Side-chain swaps in a minibinder against an Acetobacteraceae DUF3892 protein

The binder covers a largely polar surface of the DUF3892 domain-containing protein from Acetobacteraceae: an asparagine-rich helix, the loop that follows it, and neighboring strands that carry arginines.

Target sequence: MSEKWAKYIIVAVRYNSSDKHIHSVKRCEDLGDKLGDSEVRTKNAIVNAIENKNLTYATAYQDESGEWVEGAKVSVVVVNGKKYLRTDSNKKEEDNLGNLPEF

Starting binder, a helical protein of 93 residues: NKFDFEKVVEKSIKYNSLSKKQKQALDAEIRKELLKAGFSPKEAENFLDFLFGLNDKEHNQLLAAVEKDLDAFVAFLAKFGYSELIKKVKAAQ

Predicted starting complex, target first:
């Protein structure tokens, strides 16, 4: 199907070692029928893209056969002046993109 | 022909304290400069993702690296995962 899930798809995360906040992600452009090559981006680059460039992000994962399955839309949540990436509507002081592989 | 990366980094130092409109204007200004310098649209988008994805401490570290030498600047790009920009940055020095 050629309908895109979002402009970009996050497929992996790297957390800071001490506090489990996101340091960086691997993202791919959603080309409709496939994902582009993965690119590493910092958390702040993703926040900036969503807030200031009106770009959309979603997560995806591979099923048992290696096929990409749509995850959830990513939003920026602001709590106590700090920004977090989340796939739910909860206003918690933490990032949460679900159970993506780590890199 | 030479692109002034130090000046562009200096312009971005206060990015995180700007309003949304000011952020968009600065993005448009630097994007125009990058395109005039021969960056492709993809390369310019990648560079702006790098530049505007830094916190204030990281911006200051980047400025110091760009002021120091090309090797320090390149190391900073690689550290933040923007290795795809290294070739273009070297060519535009």
């Amino acid at each position: 199907m050629s309908e895109k899930w979002a402009k970009y798809i996050i497929v992996a995360v790297r957390y800071n070692s001490s506090d489990k906040h996101i340091h960086s992600v691997k993202r791919c452009e959603d080309l409709g029928d496939k994902l582009g090559d993965s690119e590493v981006r910092t958390k702040n680059a993703i926040v900036n893209a969503i807030e200031n460039k009106n770009l959309t992000y979603a997560t995806a994962y591979q099923d048992e056969s290696g096929e990409w399955v749509e995850g959830a839309k990513v939003s920026v949540v602001v709590v106590n002046g700090k920004k977090y990436l989340r796939t739910d509507s909860n206003k918690k002081e933490e990032d949460n993109l679900g159970n993506l592989p780590e890199f | 022909n030479k692109f002034d990366f130090e000046k562009v980094v200096e312009k971005s130092i206060k990015y995180n304290s700007l309003s949304k409109k000011q952020k968009q204007a600065l993005d448009a200004e630097i994007r125009k400069e990058l395109l005039k310098a021969g960056f492709s649209p993809k390369e310019a988008e990648n560079f702006l993702d790098f530049l505007f994805g830094l916190n204030d401490k990281e911006h200051n570290q980047l400025l110091a690296a760009v002021e120091k030498d090309l090797d320090a600047f390149v190391a900073f790009l690689a550290k933040f995962g923007y290795s795809e920009l290294i070739k273009k940055v070297k060519a535009a020095q």

All changes in binding described here are estimated from computed structures, and none has been tested by experiment. Each round applies two swaps to the working design, the best binder so far, and is judged against it.

Round 1. Y15L with F80S is predicted to impair binding. In the starting binder, Tyr15 hydrogen-bonds to and rests against target Asn48, while Phe80 lies on target Thr42. The variant has no reliable modeled placement. Losing both aromatic rings plausibly removes useful packing, though their shares cannot be separated.

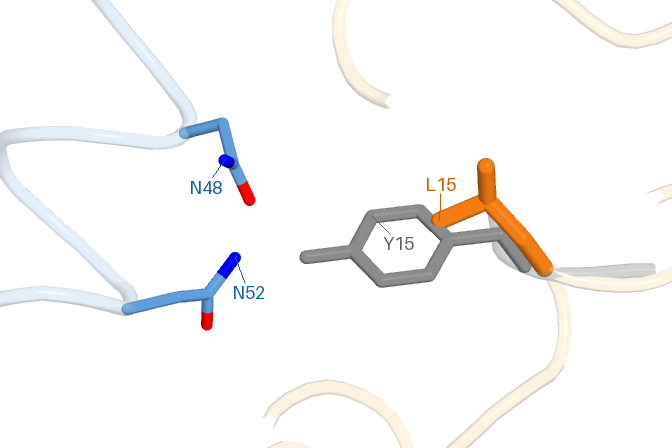
Y15L near target Asn48 and Asn52, with the old side chain gray, the new one orange and target residues blue. In every panel, a dashed line is a polar contact in that particular model; the text counts only contacts that most of the models share.

Round 2. K20R with G53I is predicted to impair binding severely. Binder Lys20 donates a hydrogen bond to the backbone of target Glu51, and binder Gly53 grazes target Thr42, Asn44 and Ala45. The new arrangement is uncertain, but a branched isoleucine may not fit where glycine approaches so closely.

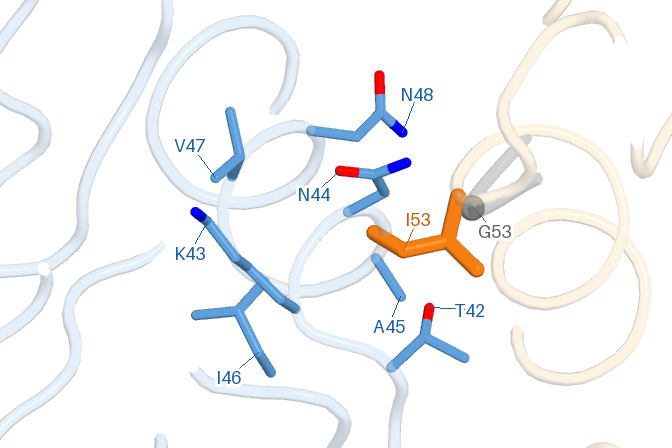
G53I, overlaid on the earlier pose, beside target residues Thr42 through Asn48.

Round 3. Together, R31L and F52L are expected to impair binding. Binder Arg31 sits near the similarly charged target Lys53, and binder Phe52 just reaches target Asn48. Removing an apparent repulsion might seem helpful, yet the variant cannot be placed with confidence. The old contacts do not explain this.

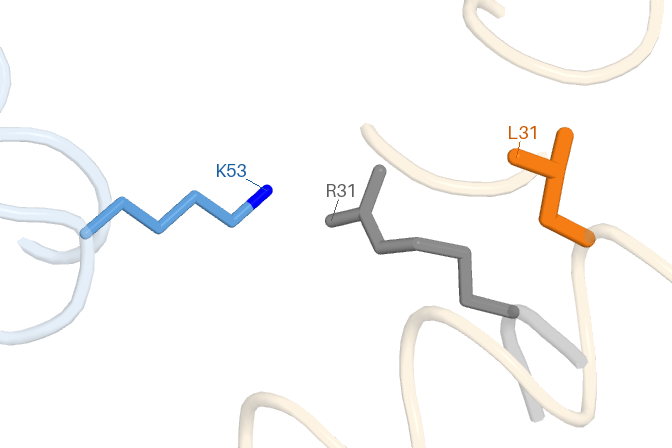
R31L beside target Lys53.

Round 4. The prediction for L48Q with N55H is impaired binding. Binder Leu48 makes no lasting target contact, and Asn55, in a binder loop, only brushes target Asn44. No dependable pose emerges. A polar glutamine could disturb packing around the binder's third helix, or histidine could fit the loop poorly.

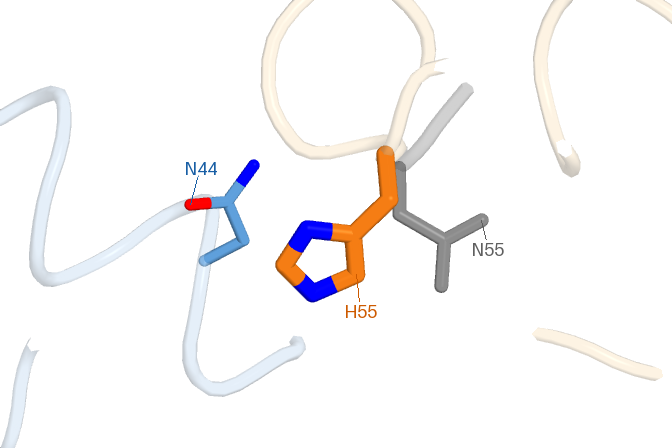
N55H beside target Asn44.

Round 5. Y15F with G53A is predicted to impair binding. Phenylalanine lacks the hydroxyl that binder Tyr15 offers target Asn48, and alanine adds a methyl group close to target Thr42, Asn44 and Ala45. With the variant's position unresolved, a lost hydrogen bond and crowding are both possible causes.

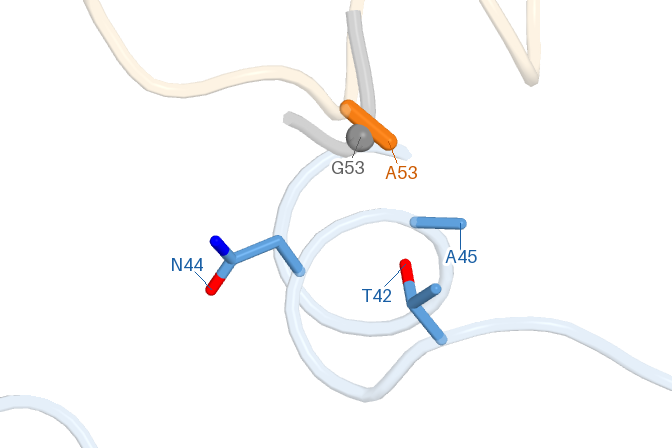
G53A near target Thr42, Asn44 and Ala45.

Round 6. N46L with F80L leaves predicted binding about the same. Binder position 46 loses its hydrogen bond to target Arg41, Leu80 only skims target His23 and Thr42, and the salt bridge from binder Glu84 to Arg41 disappears. New contacts may compensate: the binder's Gly53 backbone bonds to target Asn44, and its Tyr82 packs against target Thr42 and bonds to that residue's backbone. Neither swap is kept.

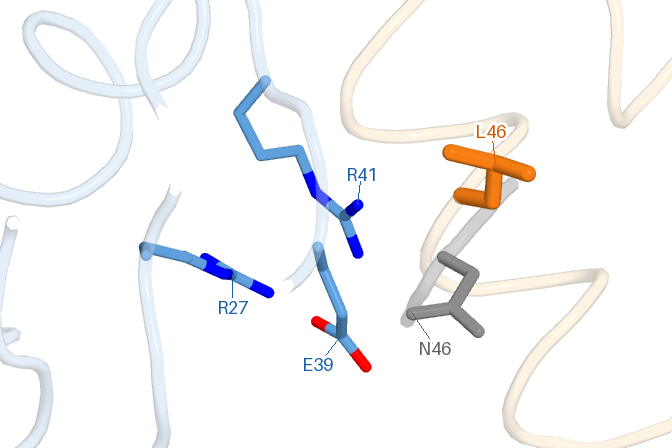
N46L near target Arg27, Glu39 and Arg41.

Round 7. E45Q with Y82E has little effect on predicted binding. Binder Gln45 gives up the salt bridge to target Lys53. Binder position 82 leaves target Arg41 to pack against and hydrogen-bond with target Thr42. The binder adopts a different pose, so these losses may not be tolerated in the original one. The working design stays unchanged.

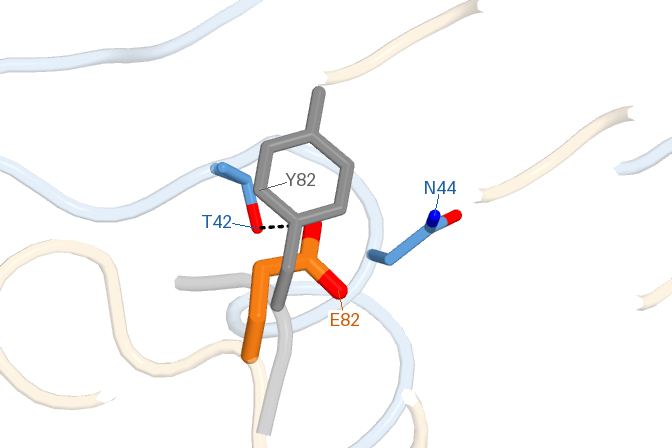
Y82E near target Thr42 and Asn44, with the old binder overlaid on the new pose.

Round 8. D27E with R31I is computed to impair binding. Both positions on the binder's second helix lie near target Lys53, with Asp27 forming a salt bridge to it. The variant finds no convincing placement. Glutamate keeps the charge, but its extra length may suit the site poorly, or Arg31 may have a role within the binder.

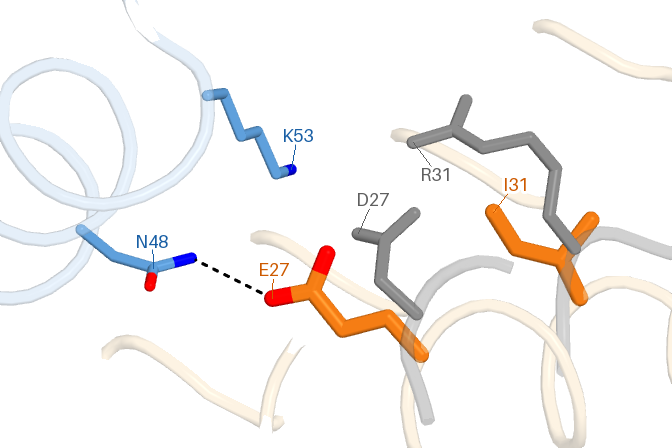
D27E and R31I near target Asn48 and Lys53.

Round 9. Predicted binding is essentially unchanged by A37N with K57E. These positions, on the binder's second and fourth helices, make no persistent target contact before or after, which probably explains why even a charge reversal is tolerated. The swaps are not carried forward.

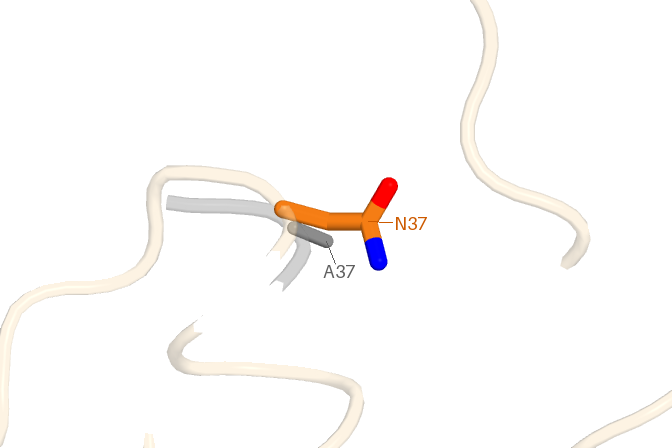
A37N, with no target residue close enough to draw.

Round 10. R31W with E45Q is predicted to impair binding greatly. The pair removes both a like charge and a salt bridge near target Lys53, leaving no trustworthy pose. E45Q is tolerated in round 7, which casts suspicion on the bulky tryptophan, although that round involves another partner swap and another pose.

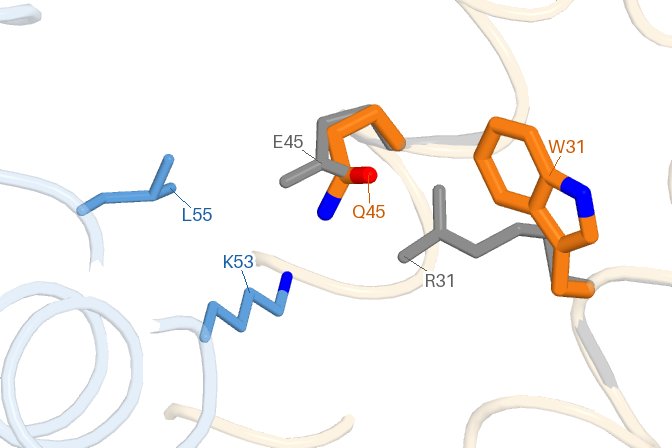
E45Q and R31W, overlaid on the earlier pose, near target Lys53 and Leu55.

Round 11. E45M with L48Y is expected to impair binding sharply. Methionine cannot replace the salt bridge from binder Glu45 to target Lys53, and tyrosine enlarges a binder position with no regular target contact. Lost charge pairing or crowding could be responsible, but the modeled complex is too uncertain to tell.

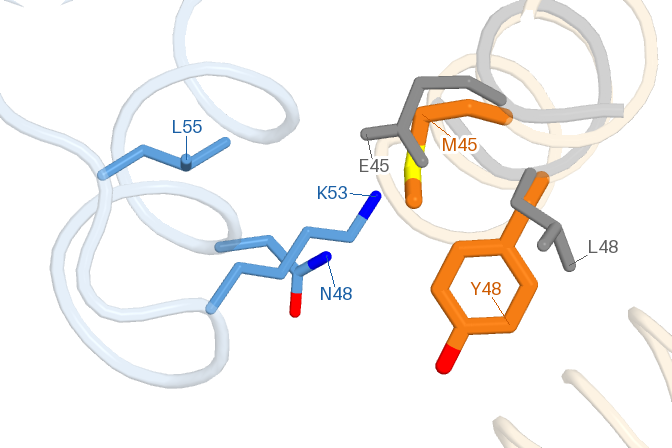
E45M and L48Y, overlaid on the earlier pose, near target Asn48, Lys53 and Leu55.

Round 12. For K23P with Y82F, the prediction is severely impaired binding. Binder Lys23 lies near the like charge of target Lys83, and binder Tyr82 rests on target Arg41. The new contacts cannot be established. Proline may distort the second helix, and losing the tyrosine hydroxyl could add to the cost.

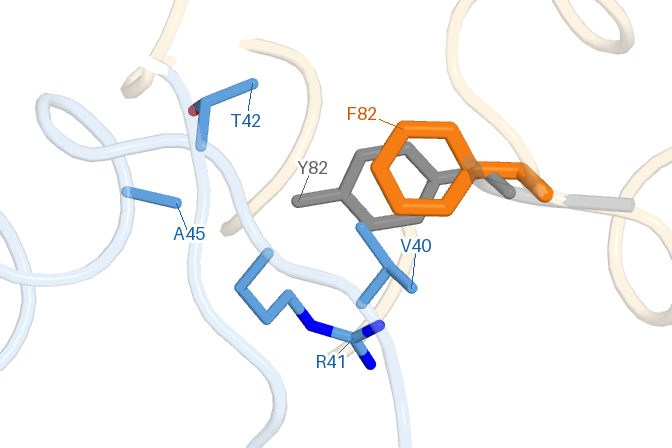
Y82F, overlaid on the earlier pose, near target Val40, Arg41, Thr42 and Ala45.

Round 13. K42N with F52Y is predicted to impair binding strongly. Asparagine removes the charge that pairs binder Lys42 with target Glu39, while tyrosine adds a hydroxyl to a ring that lightly meets target Asn48. Either change might account for the lack of a well-defined pose.

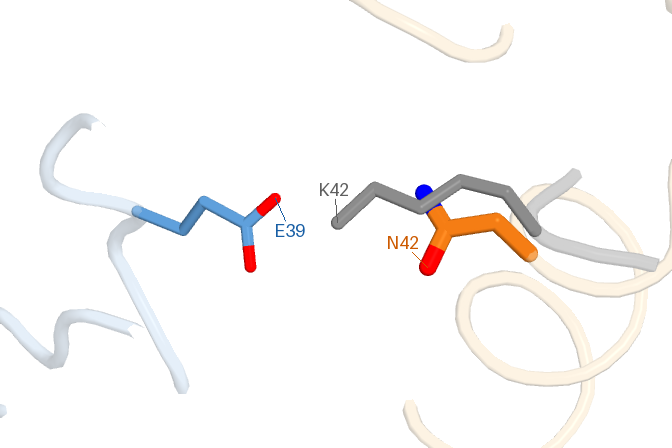
K42N, overlaid on the earlier pose, beside target Glu39.

Round 14. K23S with R31A is computed to impair binding. The swaps remove binder positive charges near target Lys83 and Lys53, respectively, yet the placement becomes unreliable. Every Arg31 replacement so far accompanies a loss, hinting at a role that its target contacts do not reveal.

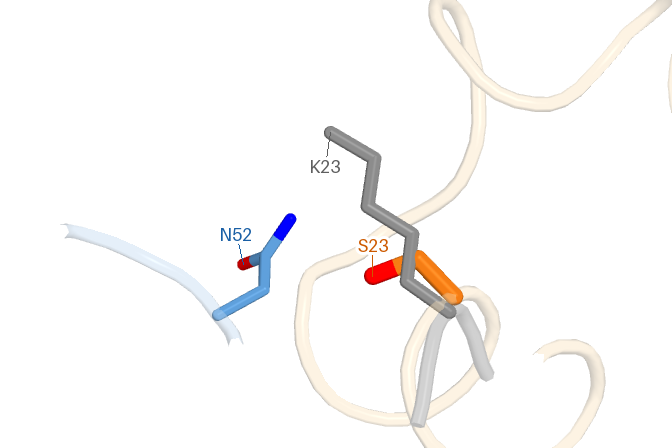
K23S beside target Asn52.

Round 15. D49E with G81W is predicted to improve binding greatly. In a binder loop, Gly81 scarcely reaches target Val40, whereas Trp81 spreads over target His23, Ser24, Val40 and Thr42 and makes a backbone hydrogen bond to target Arg41. Binder Glu49 keeps the salt bridges to target Arg27 and Arg41, but loses the one to Lys53 and the packing against Arg41. Binder Tyr82 gains a hydrogen bond to that arginine as binder Asn46 loses one, and binder Lys42 parts from target Glu39. Surface buried by the broad indole ring plausibly outweighs these losses, though neither swap is tested alone. Both enter the working design.

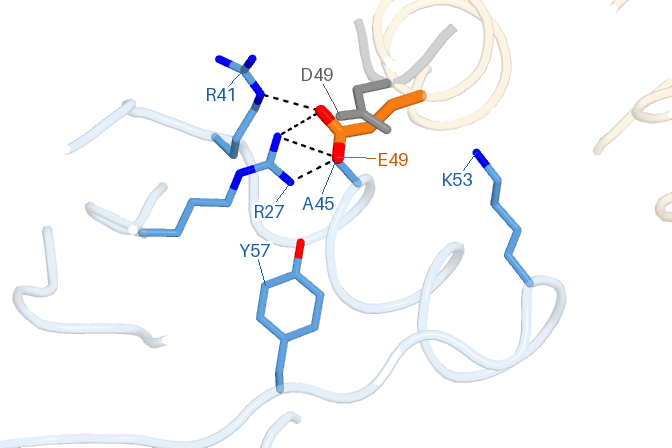
D49E among target Arg27, Arg41, Ala45, Lys53 and Tyr57.

Round 16. Against this new working design, K20P with Q24R is predicted to impair binding severely. Binder Lys20 and Gln24 hydrogen-bond to the backbones of target Glu51 and Asn52, at the end of the target helix. Proline cannot donate such a bond, and arginine has a different reach, which may be why no credible pose results.

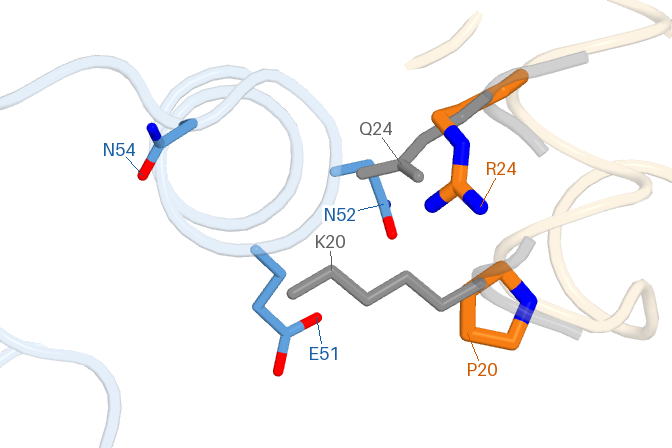
K20P and Q24R near target Glu51, Asn52 and Asn54.

Round 17. K20P with F52Y is expected to impair binding greatly. Binder position 20 again loses its donor for target Glu51, and the ring near target Asn48 gains a hydroxyl. The complex is poorly defined. Each swap also appears in an earlier large loss, so neither can be singled out.

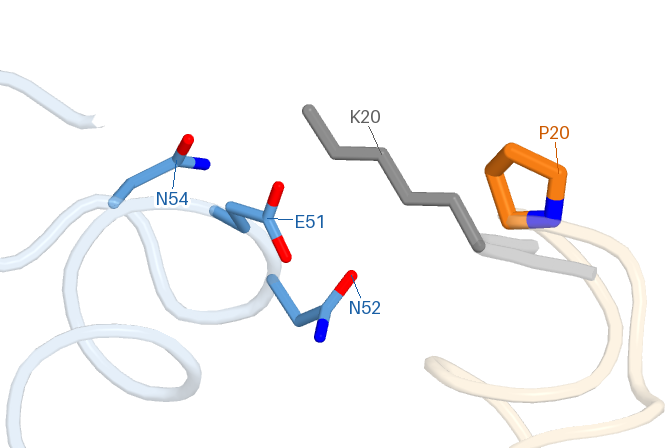
K20P, overlaid on the earlier pose, near target Glu51, Asn52 and Asn54.

Round 18. K23F with F52Q is predicted to improve binding strongly. Binder Lys23 only grazes target Asn52, but Phe23 lies across target Asn48, Asn52 and Lys53. Where binder Phe52 makes marginal contact, Gln52 packs against and hydrogen-bonds to target Lys53, and its backbone bonds to target Asn44 and Asn48. Further hydrogen bonds join binder Asn16 and the Leu54 backbone to target Asn44, and the binder Gly53 backbone to target Thr42. Binder Tyr15 loses its contacts with target Asn48, and binder Lys20 its bond to target Glu51. Together, the swaps may let the binder's main chain settle closer to the polar helix. Both are kept.

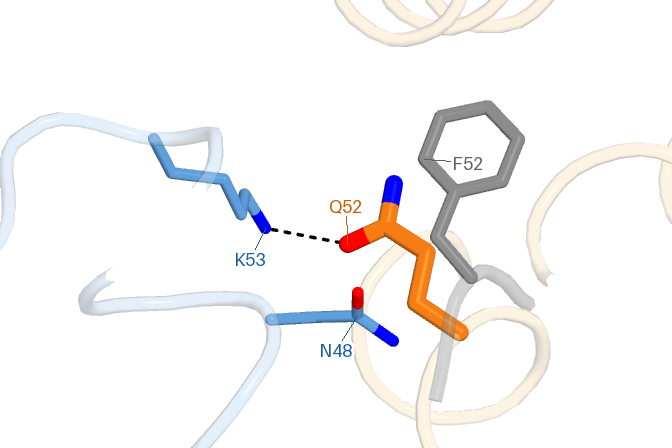
F52Q near target Asn48 and Lys53.

The best design overall carries K23F, D49E, F52Q and G81W, and is predicted to bind far better than the starting binder.

Final sequence: NKFDFEKVVEKSIKYNSLSKKQFQALDAEIRKELLKAGFSPKEAENFLEFLQGLNDKEHNQLLAAVEKDLDAFVAFLAKFWYSELIKKVKAAQ

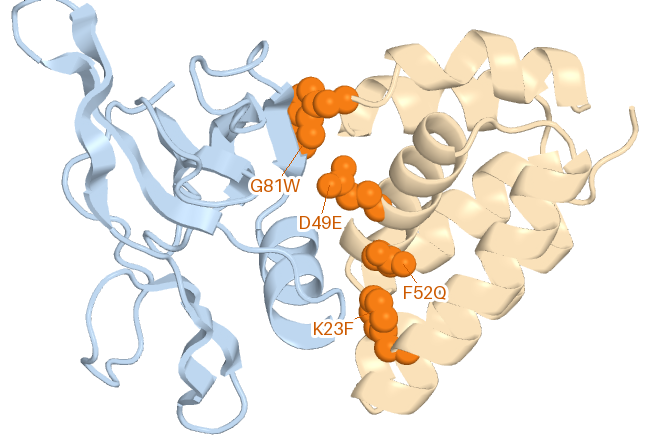
The final complex, with the target pale blue, the binder pale orange and the side chains changed by K23F, D49E, F52Q and G81W as orange spheres.

The predictions favor aromatic packing at two sites: binder Trp81 on target strand residues His23, Ser24, Val40 and Arg41, and binder Phe23 on target Asn48, Asn52 and Lys53. They also favor acidic partners for the target's basic residues, with binder Glu49 meeting Arg27 and Arg41, Glu84 meeting Arg41, and Glu45 meeting Lys53. Binder Phe80 and Tyr82 add packing on target Thr42 and Arg41. Along the target helix, the preferred arrangement has a polar Gln52 and a small Gly53 on the binder, whose backbone from 52 to 54 bonds to target Thr42, Asn44 and Asn48. Binder Asn16, Lys20 and Gln24 supply further hydrogen bonds, to target Asn44, Asn54 and Asn52 respectively.

On the binder, the predictions disfavor proline in the second helix, added bulk at position 53, tyrosine at 52, and replacing Arg31 merely because it lies near a like charge. Because every swap is made alongside another, each of these single-position preferences remains an inference.